A leucine just short of the target's C-terminus offers a greasy foothold in a site otherwise rich in charged and polar side chains. The target is a glyoxalase from Flavobacteriaceae, or possibly one domain of it, and its partner here is a helical minibinder of 87 residues. All the structures and binding effects that follow are computed, and none is measured.

The target's sequence: MSVNSRDEKIIQIRPEISSAQVLGDTSSIEAFQNTVLRPLLKFQNEHIVSTFLTELKNKKQDFNQLNNLEKTSSIDNHFKSNMALKQQLLGIVIGLFTAKELITYHKDSSIFNKRIFSMLKERLKDQLISLN

The starting binder: SREIKESLHNVDLLVRRIKFTAEDEQELEEKREQLAKIARKFYRKLLRFLRAGEGMQKKLERAKRRLERIYRKVFGKSVEADVAAEQ

Predicted starting complex, target first:
Amino acid sequence: MSVNSRDEKIIQIRPEISSAQVLGDTSSIEAFQNTVLRPLLKFQNEHIVSTFLTELKNKKQDFNQLNNLEKTSSIDNHFKSNMALKQQLLGIVIGLFTAKELITYHKDSSIFNKRIFSMLKERLKDQLISLN
Amino acid sequence: SREIKESLHNVDLLVRRIKFTAEDEQELEEKREQLAKIARKFYRKLLRFLRAGEGMQKKLERAKRRLERIYRKVFGKSVEADVAAEQ
């Protein structure tokens, strides 16, 4: 592979995820989740969080005054009905796929989208909802 | 009551964090320990409400069974047994 290839650079920036160990054979979507999606979501964490918080501000939603149930509902509702935000967040993730990963994604994008949105929701809940 | 609902929700959030967001072995262990602590605290709260006998017995028993199910799935053992062992 060329030192200057886009895909080489993309792989190099990805963080390691030790808890995503493969324990024997996993399904193709679980393998994609653990080897592609988890590193990319971690790398893009600040942009994912900032994009969501900007959306809350633009819609004048006072997220910080909500309790944990209400914060969860807010995140869930955005992923149900805020298609513009969903497409922005999806673009942040897909934009860093290698060529091979993009081909894989396009073969079954509806299944991969479901997994990506689920992972984005859980990451936002983790980053934005404090637990004692 | 509102307190029971919030406690169950926090347990559910922790289970999801363990499944979807833990990114290294230390973080995974920290989240699992936090879940165990919160689950045992909530279990004791459920027992106190059941002993008080102020109604909602069916809902409280359902919450207790759900908490036991979650704990067994994550830790492979009974939350009731772990709470008893702490005494």

That leucine is the target's Leu131, and the binder's first helix runs past it. Each step mutates the template, meaning the best binder so far, and is judged against it.

We begin with glutamate 6 to leucine and glutamine 26 to glutamate. Glu6 only grazes the target's Asn67 and Leu69, while Gln26 has no lasting contact. Does the pair push affinity up or down? Up, the prediction says, and both mutations enter the template. Leu6 settles against Asn67 and Leu69, and Glu26 stays out of contact. A hydrophobic side chain beside a target leucine is a plausible explanation, though neither mutation is tested alone.

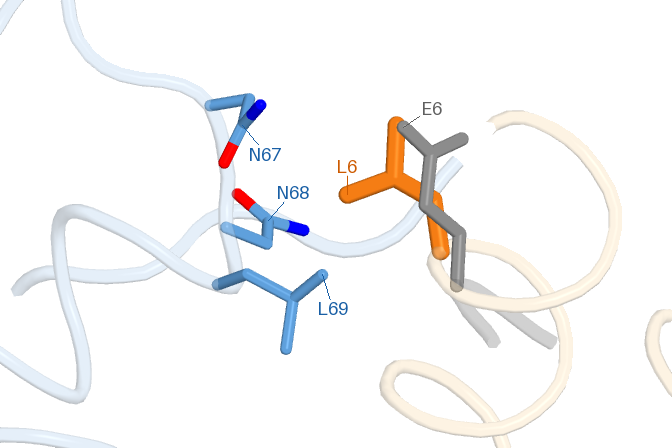
Glutamate 6 to leucine beside Asn67, Asn68 and Leu69, with the old side chain in gray, the new one in orange and target residues in blue. Here and below, any dashes link polar atoms that lie close in one sampled model; the text counts only contacts that most of the models share.

The binder's Phe20 rests on the target's Glu122, and its backbone hydrogen-bonds to the target's Arg38. Does phenylalanine 20 to arginine damage the interface? Yes, predicted binding suffers. Arg20 keeps those contacts and adds a salt bridge to Glu122, while the binder's Thr21 slips off the target's Asp126. An exposed ion pair may be poor payment for the broad, rigid surface of a ring.

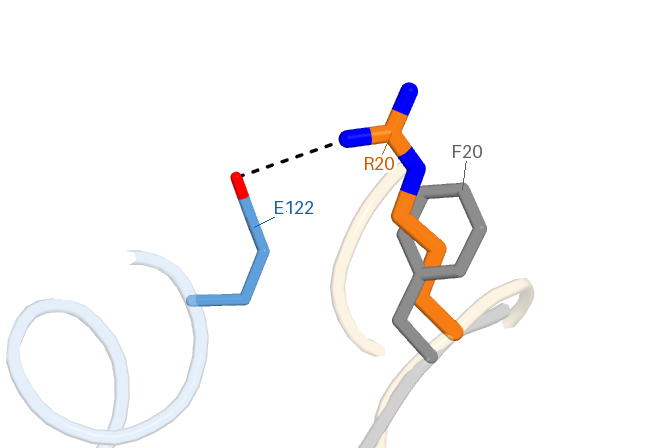
Phenylalanine 20 to arginine, next to the target's Glu122.

The binder's His9 nestles among the target's Asn68, Leu69 and Thr72, hydrogen-bonding to the Asn68 backbone and to Thr72. Does histidine 9 to glutamine enhance affinity? No, predicted affinity is greatly diminished. No reliable bound arrangement emerges, so there are no new contacts to read. Glutamine can also donate and accept hydrogen bonds, which suggests that the ring's shape matters too.

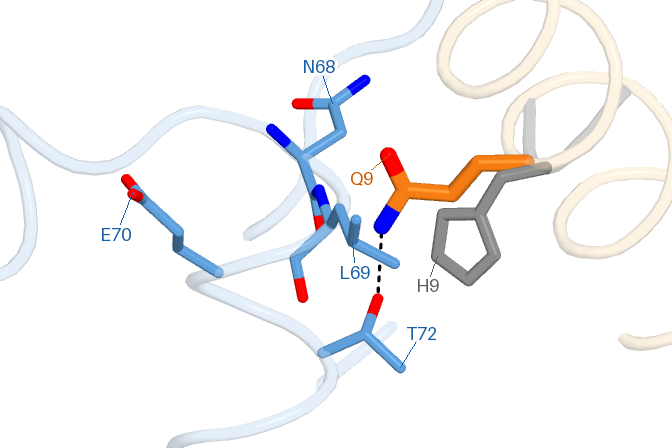
Histidine 9 to glutamine, with the target's Asn68, Leu69, Glu70 and Thr72.

Next, histidine 9 to phenylalanine comes with glutamate 23 to aspartate. His9 sits by the target's Asn68 and Thr72, while Glu23 lies against its Ile17 and forms salt bridges with its Lys42 and Arg123. Is this binder stickier? No, it is predicted to be far less sticky, and the model cannot place it with confidence. Phenylalanine offers a ring without histidine's hydrogen-bonding nitrogens, but the shortened acid could share the blame.

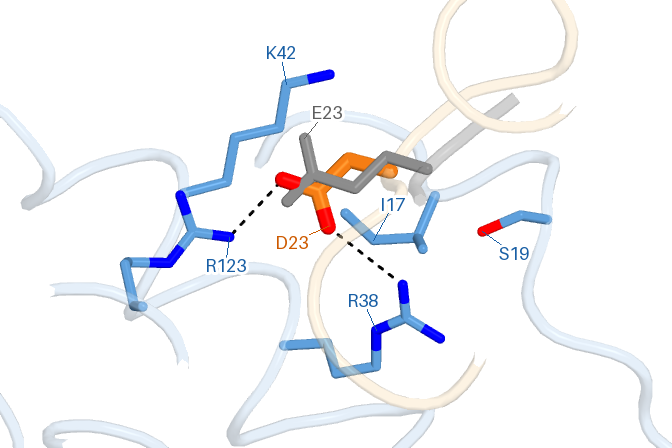
Glutamate 23 to aspartate, among the target's Ile17, Ser19, Arg38, Lys42 and Arg123.

On the binder's second helix, Ile38 leans on the target's Leu131. Does isoleucine 38 to glutamate compromise binding? Yes, by prediction it does. Glu38 finds no stable partner on the target. A carboxylate prefers water to a leucine side chain, so the mutation probably strips away part of the hydrophobic cover around Leu131.

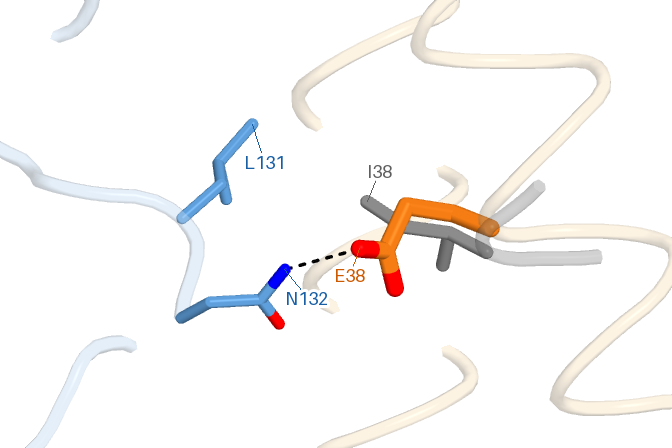
Isoleucine 38 to glutamate, near the target's Leu131 and Asn132.

Now take leucine 14 to valine with phenylalanine 20 to methionine. Leu14 also touches the target's Leu131, and Phe20 lies on its Glu122. Where does this variant stand? Behind the template in predicted binding. Val14 still reaches Leu131, and Met20 touches the target's Met119 as well as Glu122, but the binder's Thr21 loses its packing. Either a smaller side chain at 14 or a missing ring at 20 could account for the decline.

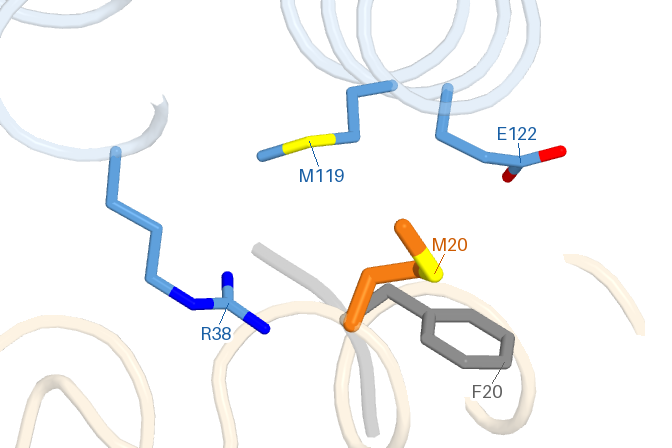
Phenylalanine 20 to methionine, with the target's Arg38, Met119 and Glu122.

At the start of the binder's second helix, Glu25 just brushes the target's Ser18. Which way does glutamate 25 to proline move affinity? Sharply up in the prediction, and Pro25 joins the template. Its ring sits against the target's Ser18 and Ser19. Elsewhere, the binder's Glu23 pairs with Arg38, its Glu26 pairs with Lys42, and its Lys41 hydrogen-bonds to the Asn132 backbone. Proline is well suited to the first turn of a helix, and may stiffen this corner in a shape that fits.

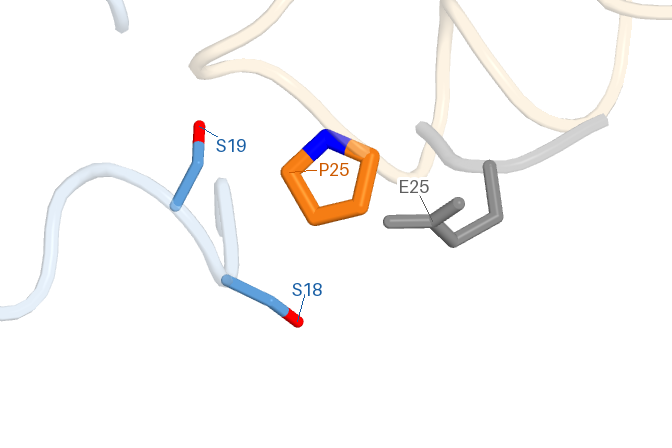
Glutamate 25 to proline, beside the target's Ser18 and Ser19.

In this template, the binder's Glu23 packs against the target's Arg38 and forms a salt bridge with it. Does glutamate 23 to aspartate, on its own, harm the interface? Yes, binding is expected to suffer. Asp23 still pairs with Arg38 and also reaches the target's Arg123 and Ile17, but the binder's Glu26 and Lys41 lose their holds on Lys42 and Asn132. The shorter acid seems to draw the binder into a less favorable position.

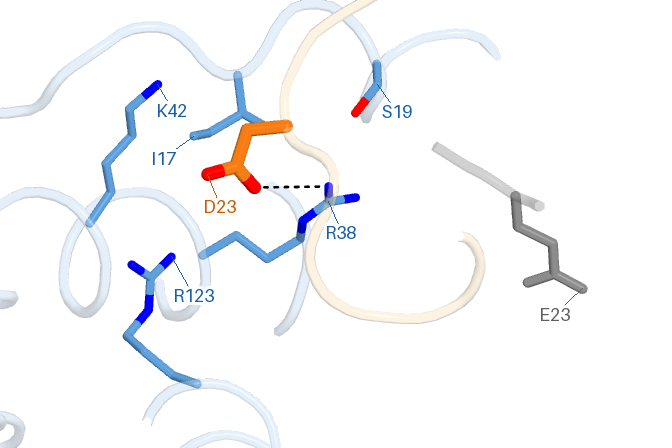
Glutamate 23 to aspartate, with the old binder overlaid on the new pose near the target's Ile17, Ser19, Arg38, Lys42 and Arg123.

The binder's Arg17 forms a salt bridge with the target's Asp126, touches Leu131, and hydrogen-bonds to the backbone of Lys125 and Ile129. Does arginine 17 to histidine show enhanced affinity? No, the computed affinity is diminished. His17 keeps the packing and the Lys125 bond but gives up the salt bridge and the Ile129 bond. Shorter and mostly uncharged, it probably cannot serve an acid and the backbone carbonyls together.

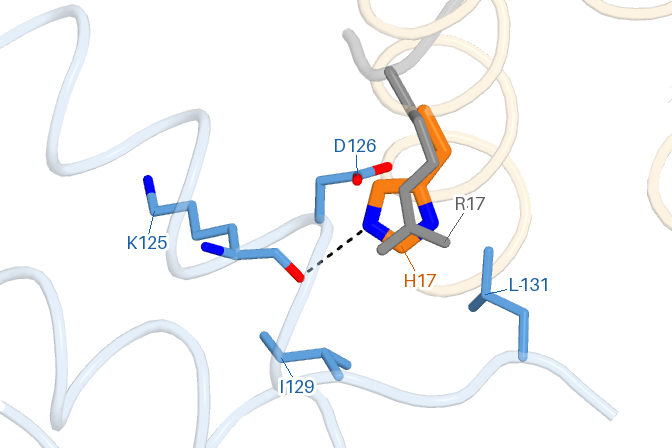
Arginine 17 to histidine, among the target's Lys125, Asp126, Ile129 and Leu131.

In the loop between the binder's first and second helices, Asp24 rests against the target's Ile17. Does aspartate 24 to glutamate make the binder stickier? No, much less sticky in the model. Glu24 gains a hydrogen bond to the target's Ser18 and a salt bridge to Lys42, but it leaves Ile17, and the binder's Glu23 and Glu26 lose their salt bridges. Aspartate often caps the start of a helix, and a longer side chain may unsettle that geometry.

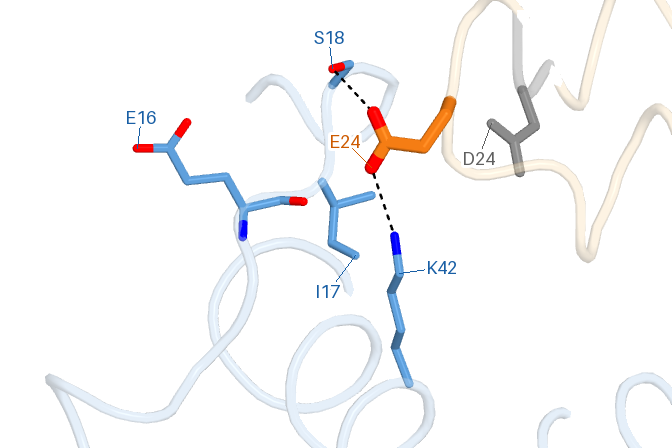
Aspartate 24 to glutamate, with the old binder overlaid on the new pose by the target's Glu16, Ile17, Ser18 and Lys42.

Consider asparagine 10 to glutamine together with aspartate 24 to glutamine. Asn10 hydrogen-bonds to the target's Asn68 and touches Leu131, while Asp24 sits on its Ile17. Is binding compromised? Yes, severely, according to the prediction. Gln10 only skims its former partners, and Gln24 trades Ile17 for a hydrogen bond to the target's Lys42. Both positions may need short side chains, though this step cannot divide the cost between them.

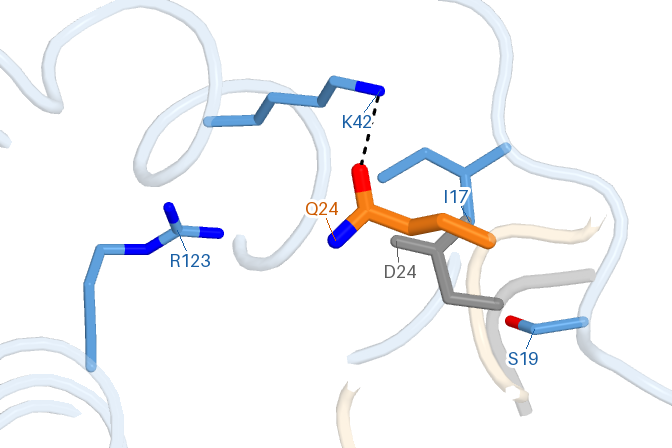
Aspartate 24 to glutamine, with the target's Ile17, Ser19, Lys42 and Arg123.

The binder's Thr21 has no persistent target contact in the current template. Where does threonine 21 to histidine place the design? Ahead in predicted binding, so His21 is carried forward. It hydrogen-bonds to the target's Asp126, and the binder's Arg17 regains a bond to that residue's backbone, although Glu26 lets go of the target's Lys42. Histidine's extra reach likely puts a donor where the acid can use it.

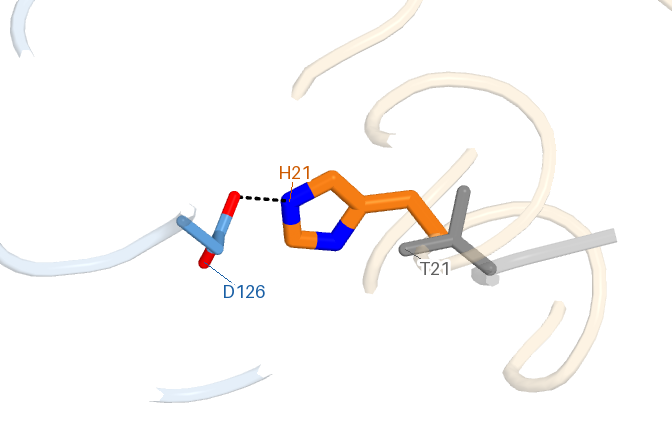
Threonine 21 to histidine, next to the target's Asp126.

The binder's Asp24 and Glu27 now both form salt bridges with the target's Lys42, and Asp24 still touches its Ile17. Do aspartate 24 to alanine and glutamate 27 to leucine send affinity up or down? Far down, as computed. Ala24 falls out of contact, and Leu27 lies against Lys42 with no charge to offer. Leaving that lysine without these acidic partners is a likely cost, and the loop may also miss its aspartate.

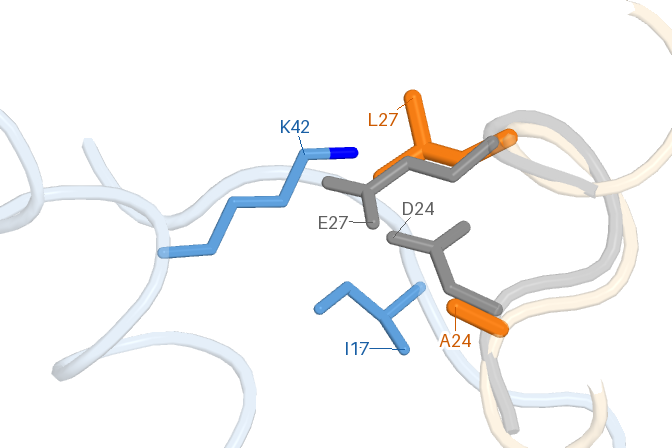
Aspartate 24 to alanine and glutamate 27 to leucine, with the target's Ile17 and Lys42.

The binder's Glu26 currently makes no sustained contact with the target. Does glutamate 26 to glycine damage the interface? No, predicted binding holds about level, and the template keeps Glu26. Glycine makes no contact either. With other binder acids attending to the target's Lys42, this side chain appears dispensable.

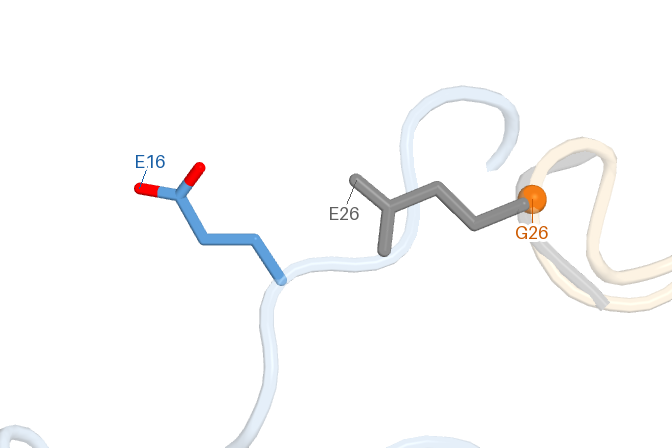
Glutamate 26 to glycine, near the target's Glu16.

Back on the binder's first helix, Asn10 hydrogen-bonds to the target's Asn68. Does asparagine 10 to lysine enhance affinity over the template? No, the model has it diminished. Lys10 loses the bond and merely grazes Asn68 and Leu131, much as glutamine does. The spacing here seems to suit a short amide.

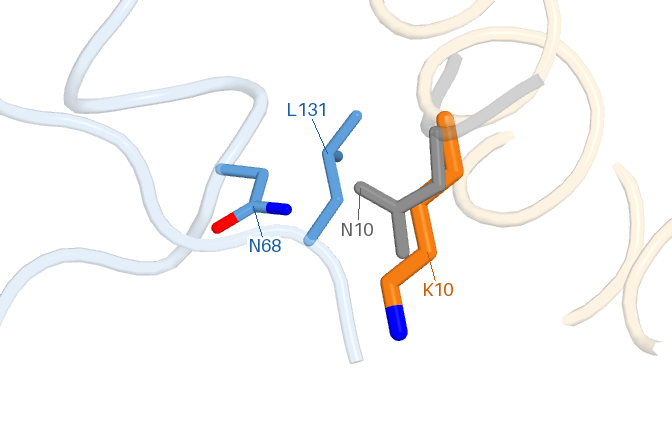
Asparagine 10 to lysine, with the target's Asn68 and Leu131.

The binder's Ser7 stays clear of the target. Does serine 7 to leucine make the binder stickier? No, it is predicted to be about equally sticky, and the template is unchanged. Leu7 also finds nothing to hold. Added hydrophobic surface presumably helps only where the target is close enough to cover it.

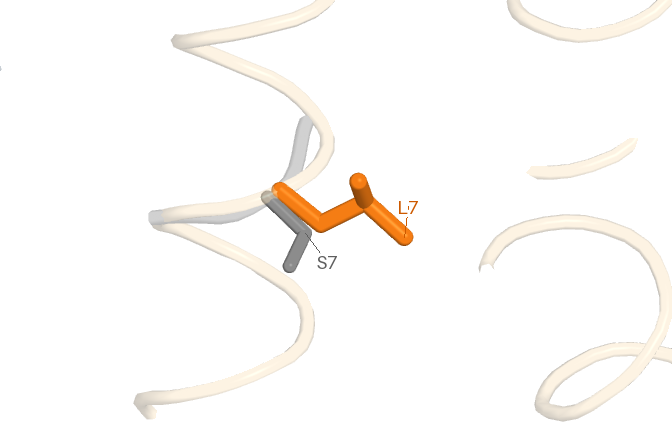
Serine 7 to leucine, with no target residue close enough to be drawn.

Histidine 9 to methionine is paired with glutamate 26 to phenylalanine. His9 still bonds to the target's Asn68 and Thr72, while Glu26 has no regular partner. Does the pair compromise binding? Yes, heavily, in the prediction. Met9 retains only the contact with the target's Leu69, and Phe26 touches its Ser18. The lost hydrogen bonds fit the other results at position 9, though the bulky phenylalanine may contribute.

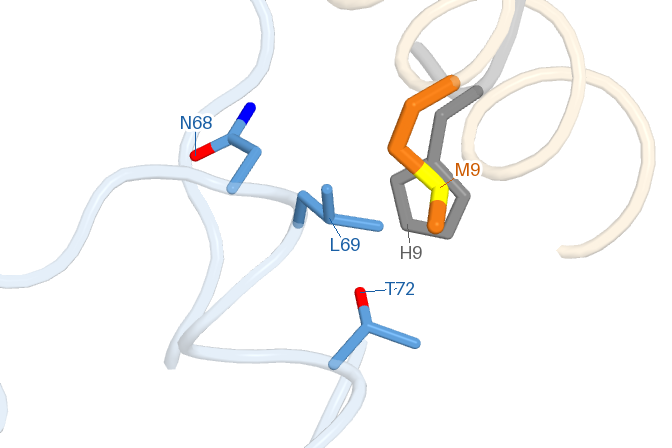
Histidine 9 to methionine, among the target's Asn68, Leu69 and Thr72.

The best design overall carries glutamate 6 to leucine, threonine 21 to histidine, glutamate 25 to proline and glutamine 26 to glutamate. Its predicted binding is far better than the starting binder's, and its interface is modelled with confidence.

Its sequence: SREIKLSLHNVDLLVRRIKFHAEDPEELEEKREQLAKIARKFYRKLLRFLRAGEGMQKKLERAKRRLERIYRKVFGKSVEADVAAEQ

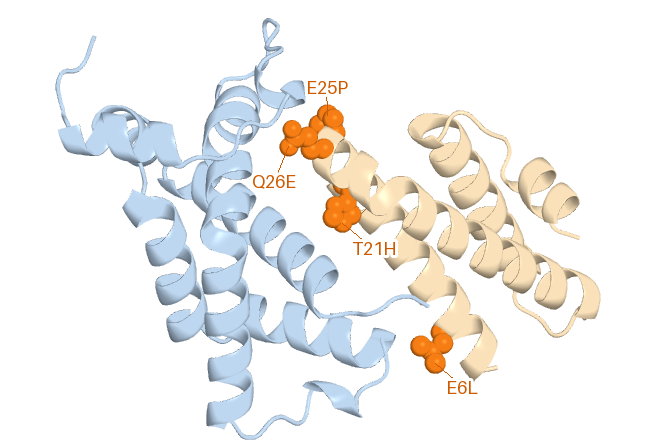
The whole final complex, with the target in pale blue, the binder in pale orange and the side chains that differ from the start as orange spheres.

So what does this target want? The predictions favor hydrophobic cover for its Leu131, supplied by the binder's Leu13, Leu14, Ile38 and Phe42. Around the target's Asn68 and Thr72, they favor a hydrogen-bonding histidine ring at binder position 9 and a short amide at 10, probably helped by a leucine at 6. The target's Asp126 is best met by an arginine at 17 and a histidine at 21, with an aromatic ring at 20 against its Glu122.

The target's Arg38 and Lys42 call for acids of the appropriate length: glutamate at 23, aspartate at 24 and probably glutamate at 27. A proline at 25, against the target's Ser19, brings the largest predicted gain, while positions 7 and 26 look more forgiving.

The predictions argue against replacing His9, putting an acid at 38, lengthening Asn10, or swapping aspartate and glutamate at 23 or 24. They also counsel against chasing a new salt bridge for its own sake, since several variants gain one and still fall behind in computed binding.